Exploring an antibody interface on a bacterial cupin domain

The binder covers a patch of strands and neighbouring helical segments on a bacterial cupin type-2 domain-containing protein. This surface mixes exposed leucines and phenylalanines with charged side chains. The binder is an antibody Fv, with chains VH and VL each numbered sequentially. All structures and outcomes here are computed, and none comes from measurement.

Target sequence: MKTATEVVKLDHVISDLLPSCQTGSVEVQRDIPHHEHEPHTHPCDELLHVIRGSITFYIDGEPFTCFKGDRLSLKRNTPHSSKAGPNGCTYVIAVLKS

Starting design: VH: EVQLVESGGGLVQPGGSLRLSCAASGFDFDDSGMHWVRQAPGKGLEWVGWIYPEAGVTDYADSVKGRFTISADTSKNTAYLQMNSLRAEDTAVYYCARNVNGVLYWGQGTLVTVSS VL: DIQMTQSPSSLSASVGDRVTITCRASQDIFKTLAWYQQKPGKAPKLLIYSASRLESGVPSRFSGSGSGTDFTLTISSLQPEDFATYYCQQGFNRRLTFGQGTKVEIK

The predicted pose of the binder on its target:
């Protein structure tokens, strides 16, 4: 049963988001409503997974609005920006460092 | 207990319209992605579309875009699939399904037959 | 969209056999792969989620493995109730796609 309480098991998050043969890290990001991240790049590939709320990513000028359960793969050195939706957004970022 | 009950299937002529309903209970309908998936007789599973009920945001398979519309009534915990300009190849069992992190929990399905 | 290629399309096996079904994604989907079992006239039933995690109530003879683009469903010792059609499904994003299905039949 999934109601207002969702239990997230950390070992499952790590296993699902980080390939076992790859060095990396997992970050949890919380953006308040309408929060904007300025255009930037990252030197590593990233997998994003929205666990609460919504966020729109802008990649090469194209919007990708992600809701709870959506994932987005960002290749290294890809310029992107973002704007959290009206209820904010909590999302997990798996950073693949090799 | 989580339940998804589809209804509204039946026989319809080519070019006709039909609206399917998916009554949901036992989970936070507003905050759950809802999918429609169909299966033609003897064939595999084909994703039709999706809605996020709280925001009313939808997405559709190319095969149905422009002909099908997904909507939701959050006060009734019900998703809808409006099918217009129906074709013989739309004949299928239509399932609604709740999305939990990309994994589907399915209703029982409702049959739509498009035939002269 | 992400293409899912499932093989074989059908197979014949005996009770007690080890059965292996494979699924390949057209792009990296990490571990966002589910396996479903479907019997005639019934809705698909979830077996495996996140590539390798067993759904509650599913017998331990079912297992899944893989990540990235190549995935495998294994039934270690086939039982009479396992004759069904099996589908893989990527859940990387909301635009879900399915493998073509694998029908497992009695030899």
């Amino acid at each position: 049963m999934k109601t207002a309480t969702e239990v997230v098991k950390l070992d499952h998050v790590i296993s699902d988001l980080l390939p076992s043969c790859q060095t990396g890290s997992v970050e949890v990001q919380r953006d308040i409503p309408h929060h904007e991240h300025e255009p930037h790049t990252h030197p590593c590939d990233e997998l994003l997974h929205v666990i609460r709320g919504s966020i729109t990513f802008y990649i090469d000028g194209e919007p990708f609005t992600c809701f709870k359960g959506d994932r987005l793969s960002l290749k290294r050195n890809t310029p992107h920006s973002s704007k959290a939706g009206p209820n904010g957004c909590t999302y997990v970022i798996a950073v693949l460092k090799s | 207990e989580v339940q998804l009950v589809e209804s509204g299937g039946g026989l319809v002529q080519p070019g006709g319209s039909l609206r399917l309903s998916c009554a949901a209970s036992g989970f936070d309908f507003d905050d759950s992605g809802m999918h429609w998936v169909r299966q033609a007789p003897g064939k595999g599973l084909e994703w039709v579309g999706w809605i996020y009920p709280e925001a009313g945001v939808t997405d559709y398979a190319d095969s149905v875009k422009g002909r099908f519309t997904i909507s939701a009534d959050t006060s009734k915990n019900t998703a809808y699939l409006q099918m217009n300009s129906l074709r013989a190849e739309d004949t299928a069992v239509y399932y609604c399904a709740r999305n939990v992190n990309g994994v589907l929990y399915w209703g029982q399905g409702t049959l739509v037959t498009v035939s002269s | 969209d992400i293409q899912m290629t499932q093989s074989p399309s059908s197979l014949s096996a005996s009770v007690g056999d080890r059965v292996t079904i494979t699924c390949r994604a057209s792009q990296d989907i990490f571990k966002t792969l589910a396996w479903y079992q479907q019997k005639p006239g019934k809705a698909p039933k979830l077996l495996i989620y996140s590539a390798s995690r067993l759904e509650s109530g599913v017998p331990s003879r079912f297992s899944g493995s893989g990540s990235g683009t190549d995935f495998t469903l294994t039934i270690s010792s086939l039982q009479p109730e396992d004759f069904a059609t099996y589908y893989c499904q990527q859940g990387f994003n909301r635009r879900l796609t399915f493998g073509q299905g694998t029908k497992v039949e009695i030899k």

Each mutant is made from, and compared with, the baseline, meaning the best design so far.

1. What does VL N93R do to the binder's affinity for the target? Nothing meaningful; predicted affinity holds steady. In CDR-L3, the asparagine only grazes target D70 and R71, and the arginine finds no lasting partner. A positive charge near an aspartate does not guarantee a salt bridge. The starting design remains the baseline.

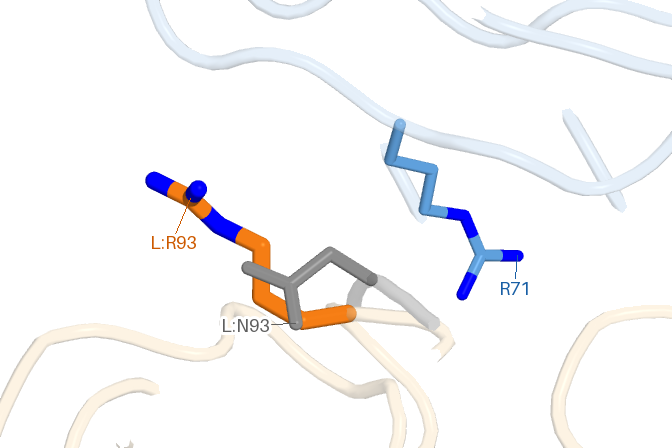
VL N93R beside target R71, with the old side chain gray, the new one orange and target residues blue. In every panel, a dashed line is a polar contact in that particular model; some don't hold up in repeat predictions, and the text doesn't count them.

2. Is the VL R53Y mutant worth pursuing for binding? No, it is predicted to bind worse. This CDR-L2 arginine lies against target H12 and hydrogen-bonds to it, whereas the tyrosine mutant cannot be placed reliably on the target. A rigid, neutral ring may be unable to match arginine's flexible reach toward this polar helix.

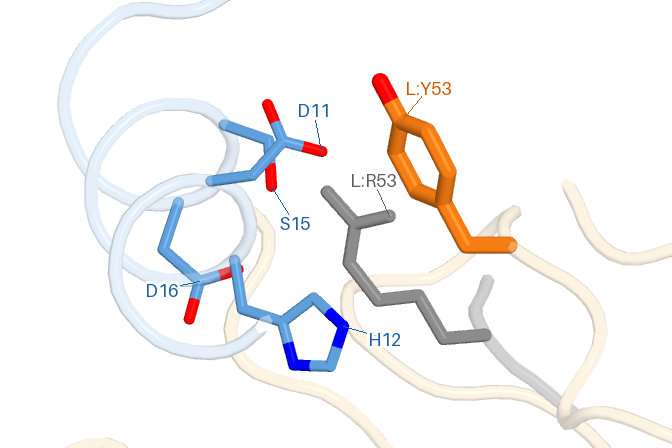
VL R53Y with target D11, H12, S15 and D16.

3. True or false: VL F30W would cost the binder some of its binding. False; predicted binding is retained. The CDR-L1 phenylalanine rests on target L47 and L96. Tryptophan keeps L47 but trades L96 for S73, while VL R94 gains a backbone hydrogen bond to target D70. The larger ring seems to fit without adding anything, so the baseline stands.

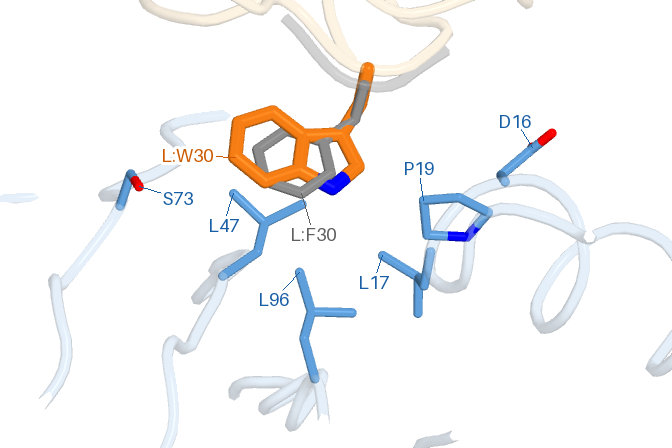
VL F30W with target D16, L17, P19, L47, S73 and L96.

4. What does VL F30Y do to affinity? Very little, by prediction. Tyrosine covers target L47 and L96 just as phenylalanine does. The ring appears to do the work, and the added hydroxyl finds no hydrogen-bond partner on the target. The replacement is not kept.

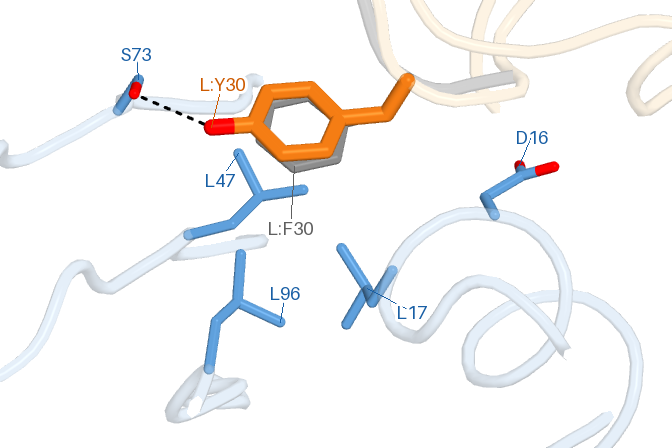
VL F30Y with target D16, L17, L47, S73 and L96.

5. Is VL F30D worth pursuing? No, it is expected to bind far worse. The ring that covers target L47 and L96 gives way to a short, charged side chain, and no dependable complex emerges. Aspartate is costly to strip of water, and leucines offer it no polar partner in return, which probably contributes to the loss.

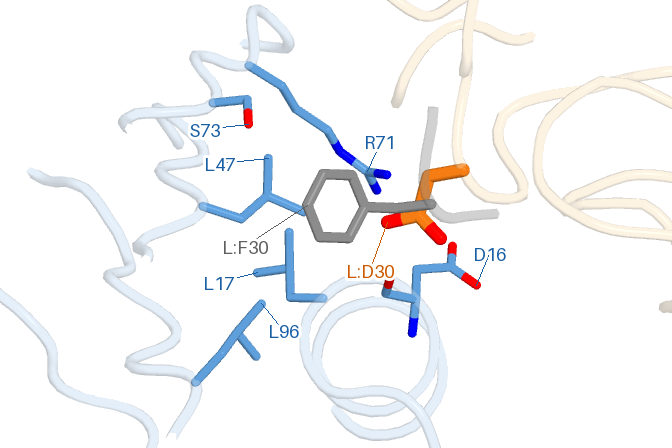
VL F30D with target D16, L17, L47, R71, S73 and L96.

6. True or false: VL F30V would weaken binding. True, the model predicts a loss, though a smaller one than with aspartate. The mutant's placement is uncertain. Valine is hydrophobic but may be too short to span target L47 and L96. Taken together, the replacements here suggest that size matters along with nonpolar character.

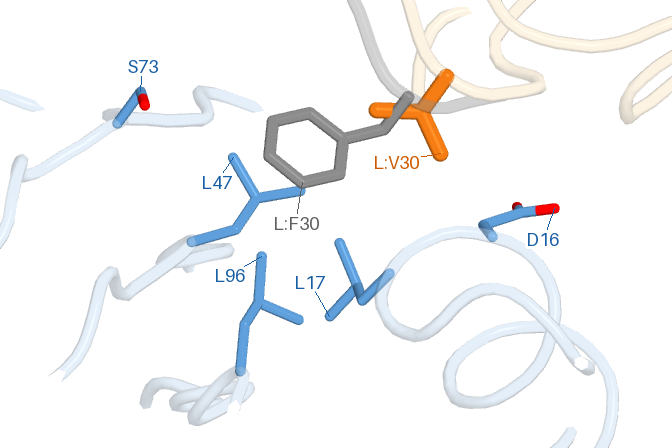
VL F30V with target D16, L17, L47, S73 and L96.

7. How does VL S50K affect affinity? It lowers it, according to the prediction. The CDR-L2 serine hydrogen-bonds to target D16. Lysine could in principle form a salt bridge there, yet the mutant has no well-defined binding position. Perhaps the space suits a short hydroxyl group and crowds a long chain, even one of complementary charge.

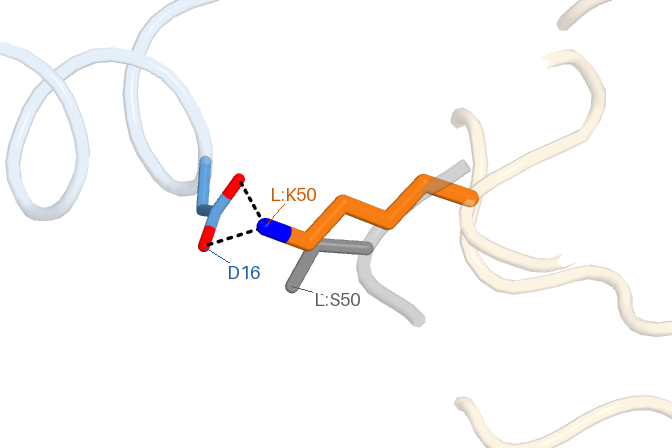
VL S50K beside target D16.

8. Is VH G26F worth pursuing? Not for binding, which is computed to be about the same. This CDR-H1 glycine just brushes target M1, and phenylalanine makes no persistent contact. Elsewhere, VH A55 loses touch with target F67, and VL R94 gains a backbone hydrogen bond to target D70. With no surface to cover, the ring seems to offer nothing, and it is left out.

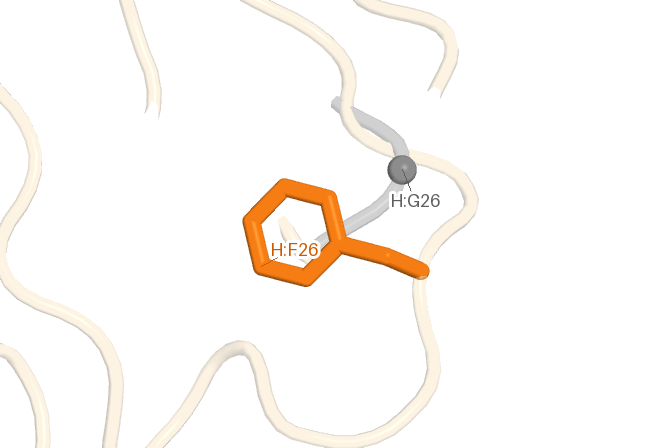
VH G26F, with no target residue close enough to be drawn.

9. True or false: VL F92D would cost the binder some binding. True, and the predicted loss is large. In CDR-L3, phenylalanine lies across target L47, R71, L72 and S73, and its backbone hydrogen-bonds to that of R71. The aspartate mutant yields no trustworthy arrangement. Despite the nearby arginine, a carboxylate probably suits this partly nonpolar strand surface poorly.

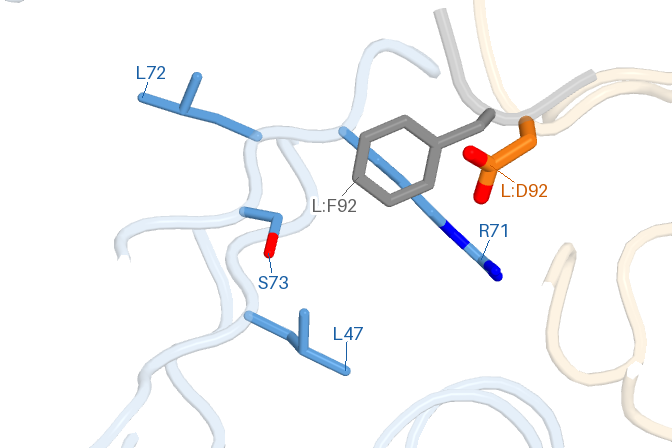
VL F92D with target L47, R71, L72 and S73.

10. What does VH V100Y do to affinity? It lowers predicted affinity sharply. This CDR-H3 valine has no stable target contact in the baseline, and the tyrosine mutant cannot be positioned with confidence, so the contacts do not explain the result. The bulky ring might crowd the interface or disturb the loop that carries neighbouring VH N101.

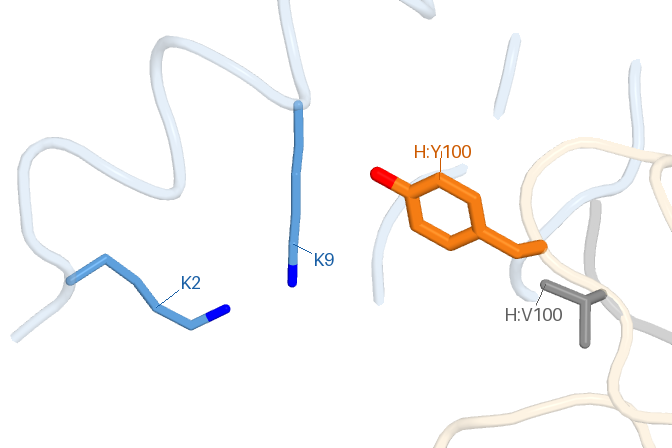
VH V100Y with target K2 and K9.

11. Does VH N101K merit pursuing? No, its modelled binding is worse. The CDR-H3 asparagine sits against target H49 and hydrogen-bonds to it; with lysine, the way the partners meet is unresolved. A compact, neutral amide plausibly fits better than a long cation, especially with the target's positive R71 nearby.

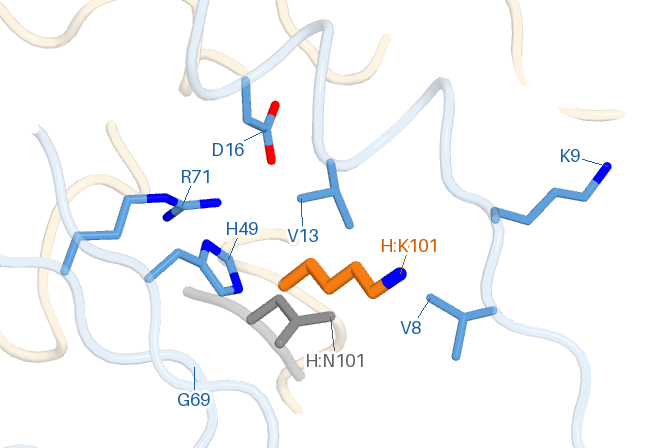
VH N101K with target V8, K9, V13, D16, H49, G69 and R71.

12. True or false: VL R94P would reduce binding. True, predicted binding falls steeply. This CDR-L3 arginine forms a salt bridge with target D70 and a hydrogen bond to the backbone of target T65. Proline can supply neither, and the mutant has no reliable fit. Its ring also restricts the backbone, which may add to the cost.

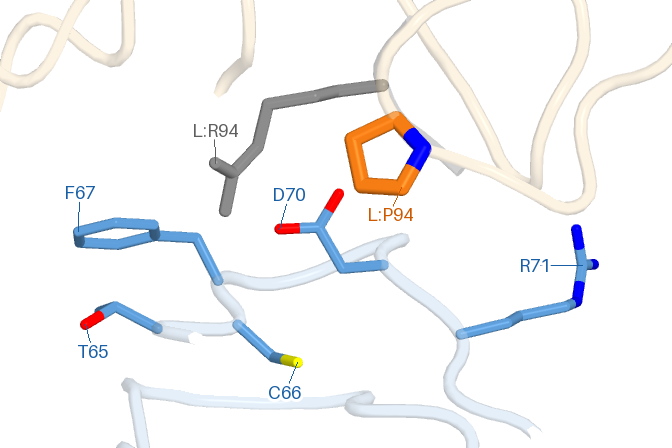
VL R94P, laid onto the baseline's pose, with target T65, C66, F67, D70 and R71.

13. What does VL R94L do to affinity? It is expected to lower it. Leucine offers nonpolar bulk but no side-chain charge or hydrogen-bond donor for target D70 and T65, and the complex is again uncertain. A loss even without proline's constraint suggests that arginine's polar tip matters in its own right.

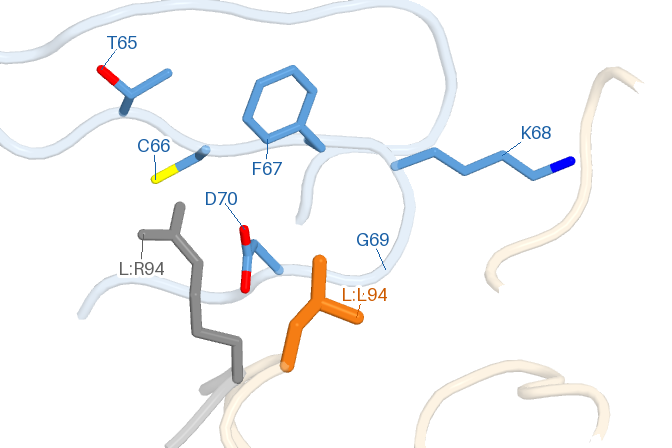
VL R94L with target T65, C66, F67, K68, G69 and D70.

14. Is VL T32V worth pursuing? Not for binding; the prediction is essentially unchanged. In CDR-L1, threonine and the similarly shaped valine both lean on target R71, so the hydroxyl appears dispensable. VL R94 again picks up a backbone hydrogen bond to target D70, again without a net gain. The baseline keeps its threonine.

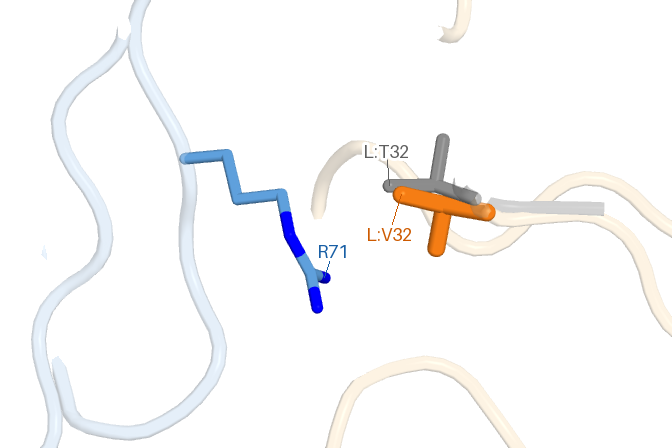
VL T32V beside target R71.

15. True or false: VL F92L would cost the binder some binding. False; it gains a great deal of predicted binding. Phenylalanine's spread over target L47, R71, L72 and S73 shrinks to a light touch on L47 and R71, and the backbone hydrogen bond to R71 is no longer seen. Meanwhile, VL R94 comes to rest against target F64. Leucine's own contacts do not explain the gain. Being smaller yet, unlike aspartate, still nonpolar, it may let the loop settle more favorably. This mutant becomes the baseline.

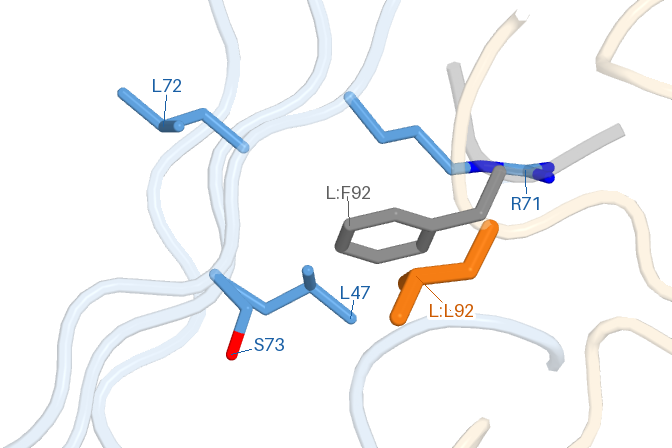
VL F92L with target L47, R71, L72 and S73.

16. What does VH Y52H do to affinity? It raises predicted affinity. In the new baseline, this CDR-H2 tyrosine contacts target F67 and K68, whereas histidine keeps only F67. VH D31 now nestles against target K68, and VL R53 gains a salt bridge with target D16. The smaller ring may preserve the aromatic contact while leaving room around the lysine. The baseline now carries VL F92L + VH Y52H.

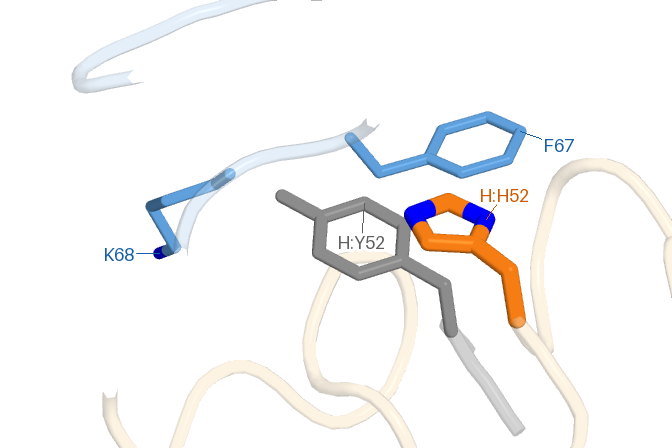
VH Y52H with target F67 and K68.

17. Is VL R94T worth pursuing? No, it is predicted to bind far worse. The arginine now lies along target F64 as well as bonding to target T65 and D70, while the threonine mutant has no dependable placement. Polarity alone seems insufficient, as threonine lacks both the reach and the charge. Arginine stays.

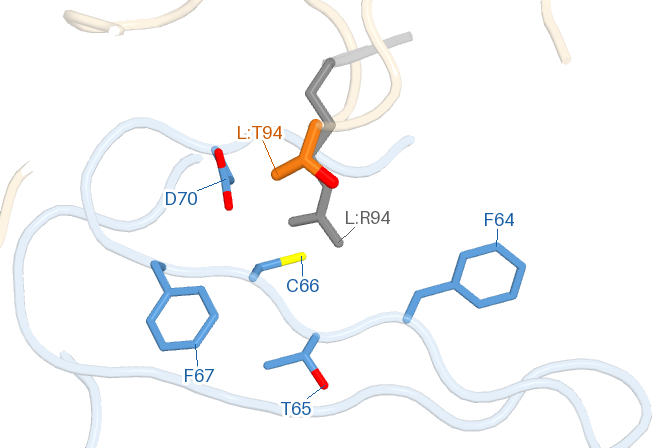
VL R94T with target F64, T65, C66, F67 and D70.

18. True or false: VL R94G would weaken binding. True, binding is lost in the prediction. Glycine gives up target F64, T65 and D70, only skims target R71, and the binder shifts position. VH V57 now meets target T65, VH N101 moves from target H49 to G69, and VL E55 hydrogen-bonds to the backbone of target A4. VH D31 no longer presses against target K68. These new contacts evidently do not compensate, which suggests that the arginine helps hold the binder's orientation. The baseline stands.

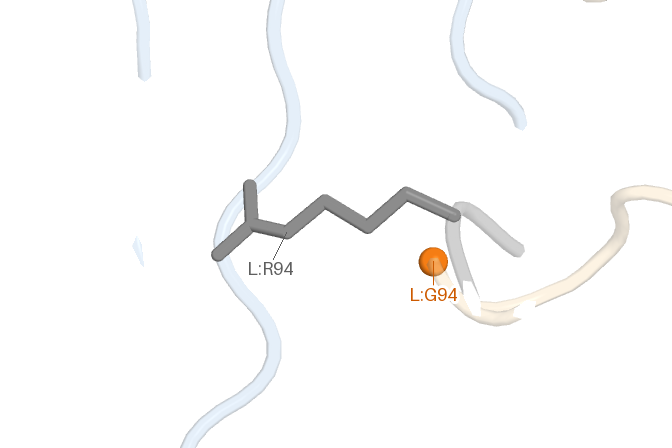
VL R94G, with the old binder laid onto the new pose and no target residue close enough to be drawn.

The best design overall is VL F92L + VH Y52H. It is predicted to bind far better than the starting design, although confidence in its modelled interface is only moderate.

Final design: VH: EVQLVESGGGLVQPGGSLRLSCAASGFDFDDSGMHWVRQAPGKGLEWVGWIHPEAGVTDYADSVKGRFTISADTSKNTAYLQMNSLRAEDTAVYYCARNVNGVLYWGQGTLVTVSS VL: DIQMTQSPSSLSASVGDRVTITCRASQDIFKTLAWYQQKPGKAPKLLIYSASRLESGVPSRFSGSGSGTDFTLTISSLQPEDFATYYCQQGLNRRLTFGQGTKVEIK

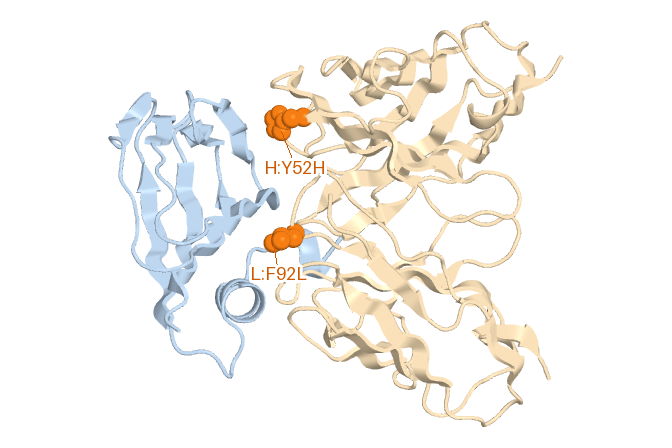
The whole final complex, with the target pale blue, the binder pale orange and side chains that differ from the start shown as orange spheres.

On the target's strands, the predictions favor arginine at VL 94, reaching F64, the T65 backbone and D70; every replacement tried there fares worse. They favor an aromatic ring at VL 30 over target L47 and L96, with phenylalanine, tyrosine and tryptophan about equal. Against target R71, they prefer leucine to phenylalanine at VL 92 and accept threonine or valine at VL 32. They also prefer the compact asparagine to lysine at VH 101, beside target H49.

Around target F67, the predictions favor histidine over tyrosine at VH 52, alongside VH W50, A55 and V57, with VH D31 pairing with target K68. On the helical side, they favor keeping the small VL S50 against target D16 and the long VL R53 against target H12, S15 and D16. The final model also has VH V100 and Y105 against target T5, and a salt bridge from VH R98 to target E6, though no mutant isolates those contacts.

The predictions argue against aspartate at VL 30 or 92, valine at VL 30, lysine at VL 50 or VH 101, and tyrosine at VL 53 or VH 100. On this surface, the computed gains come from slightly smaller side chains of similar character, and added bulk never improves predicted binding.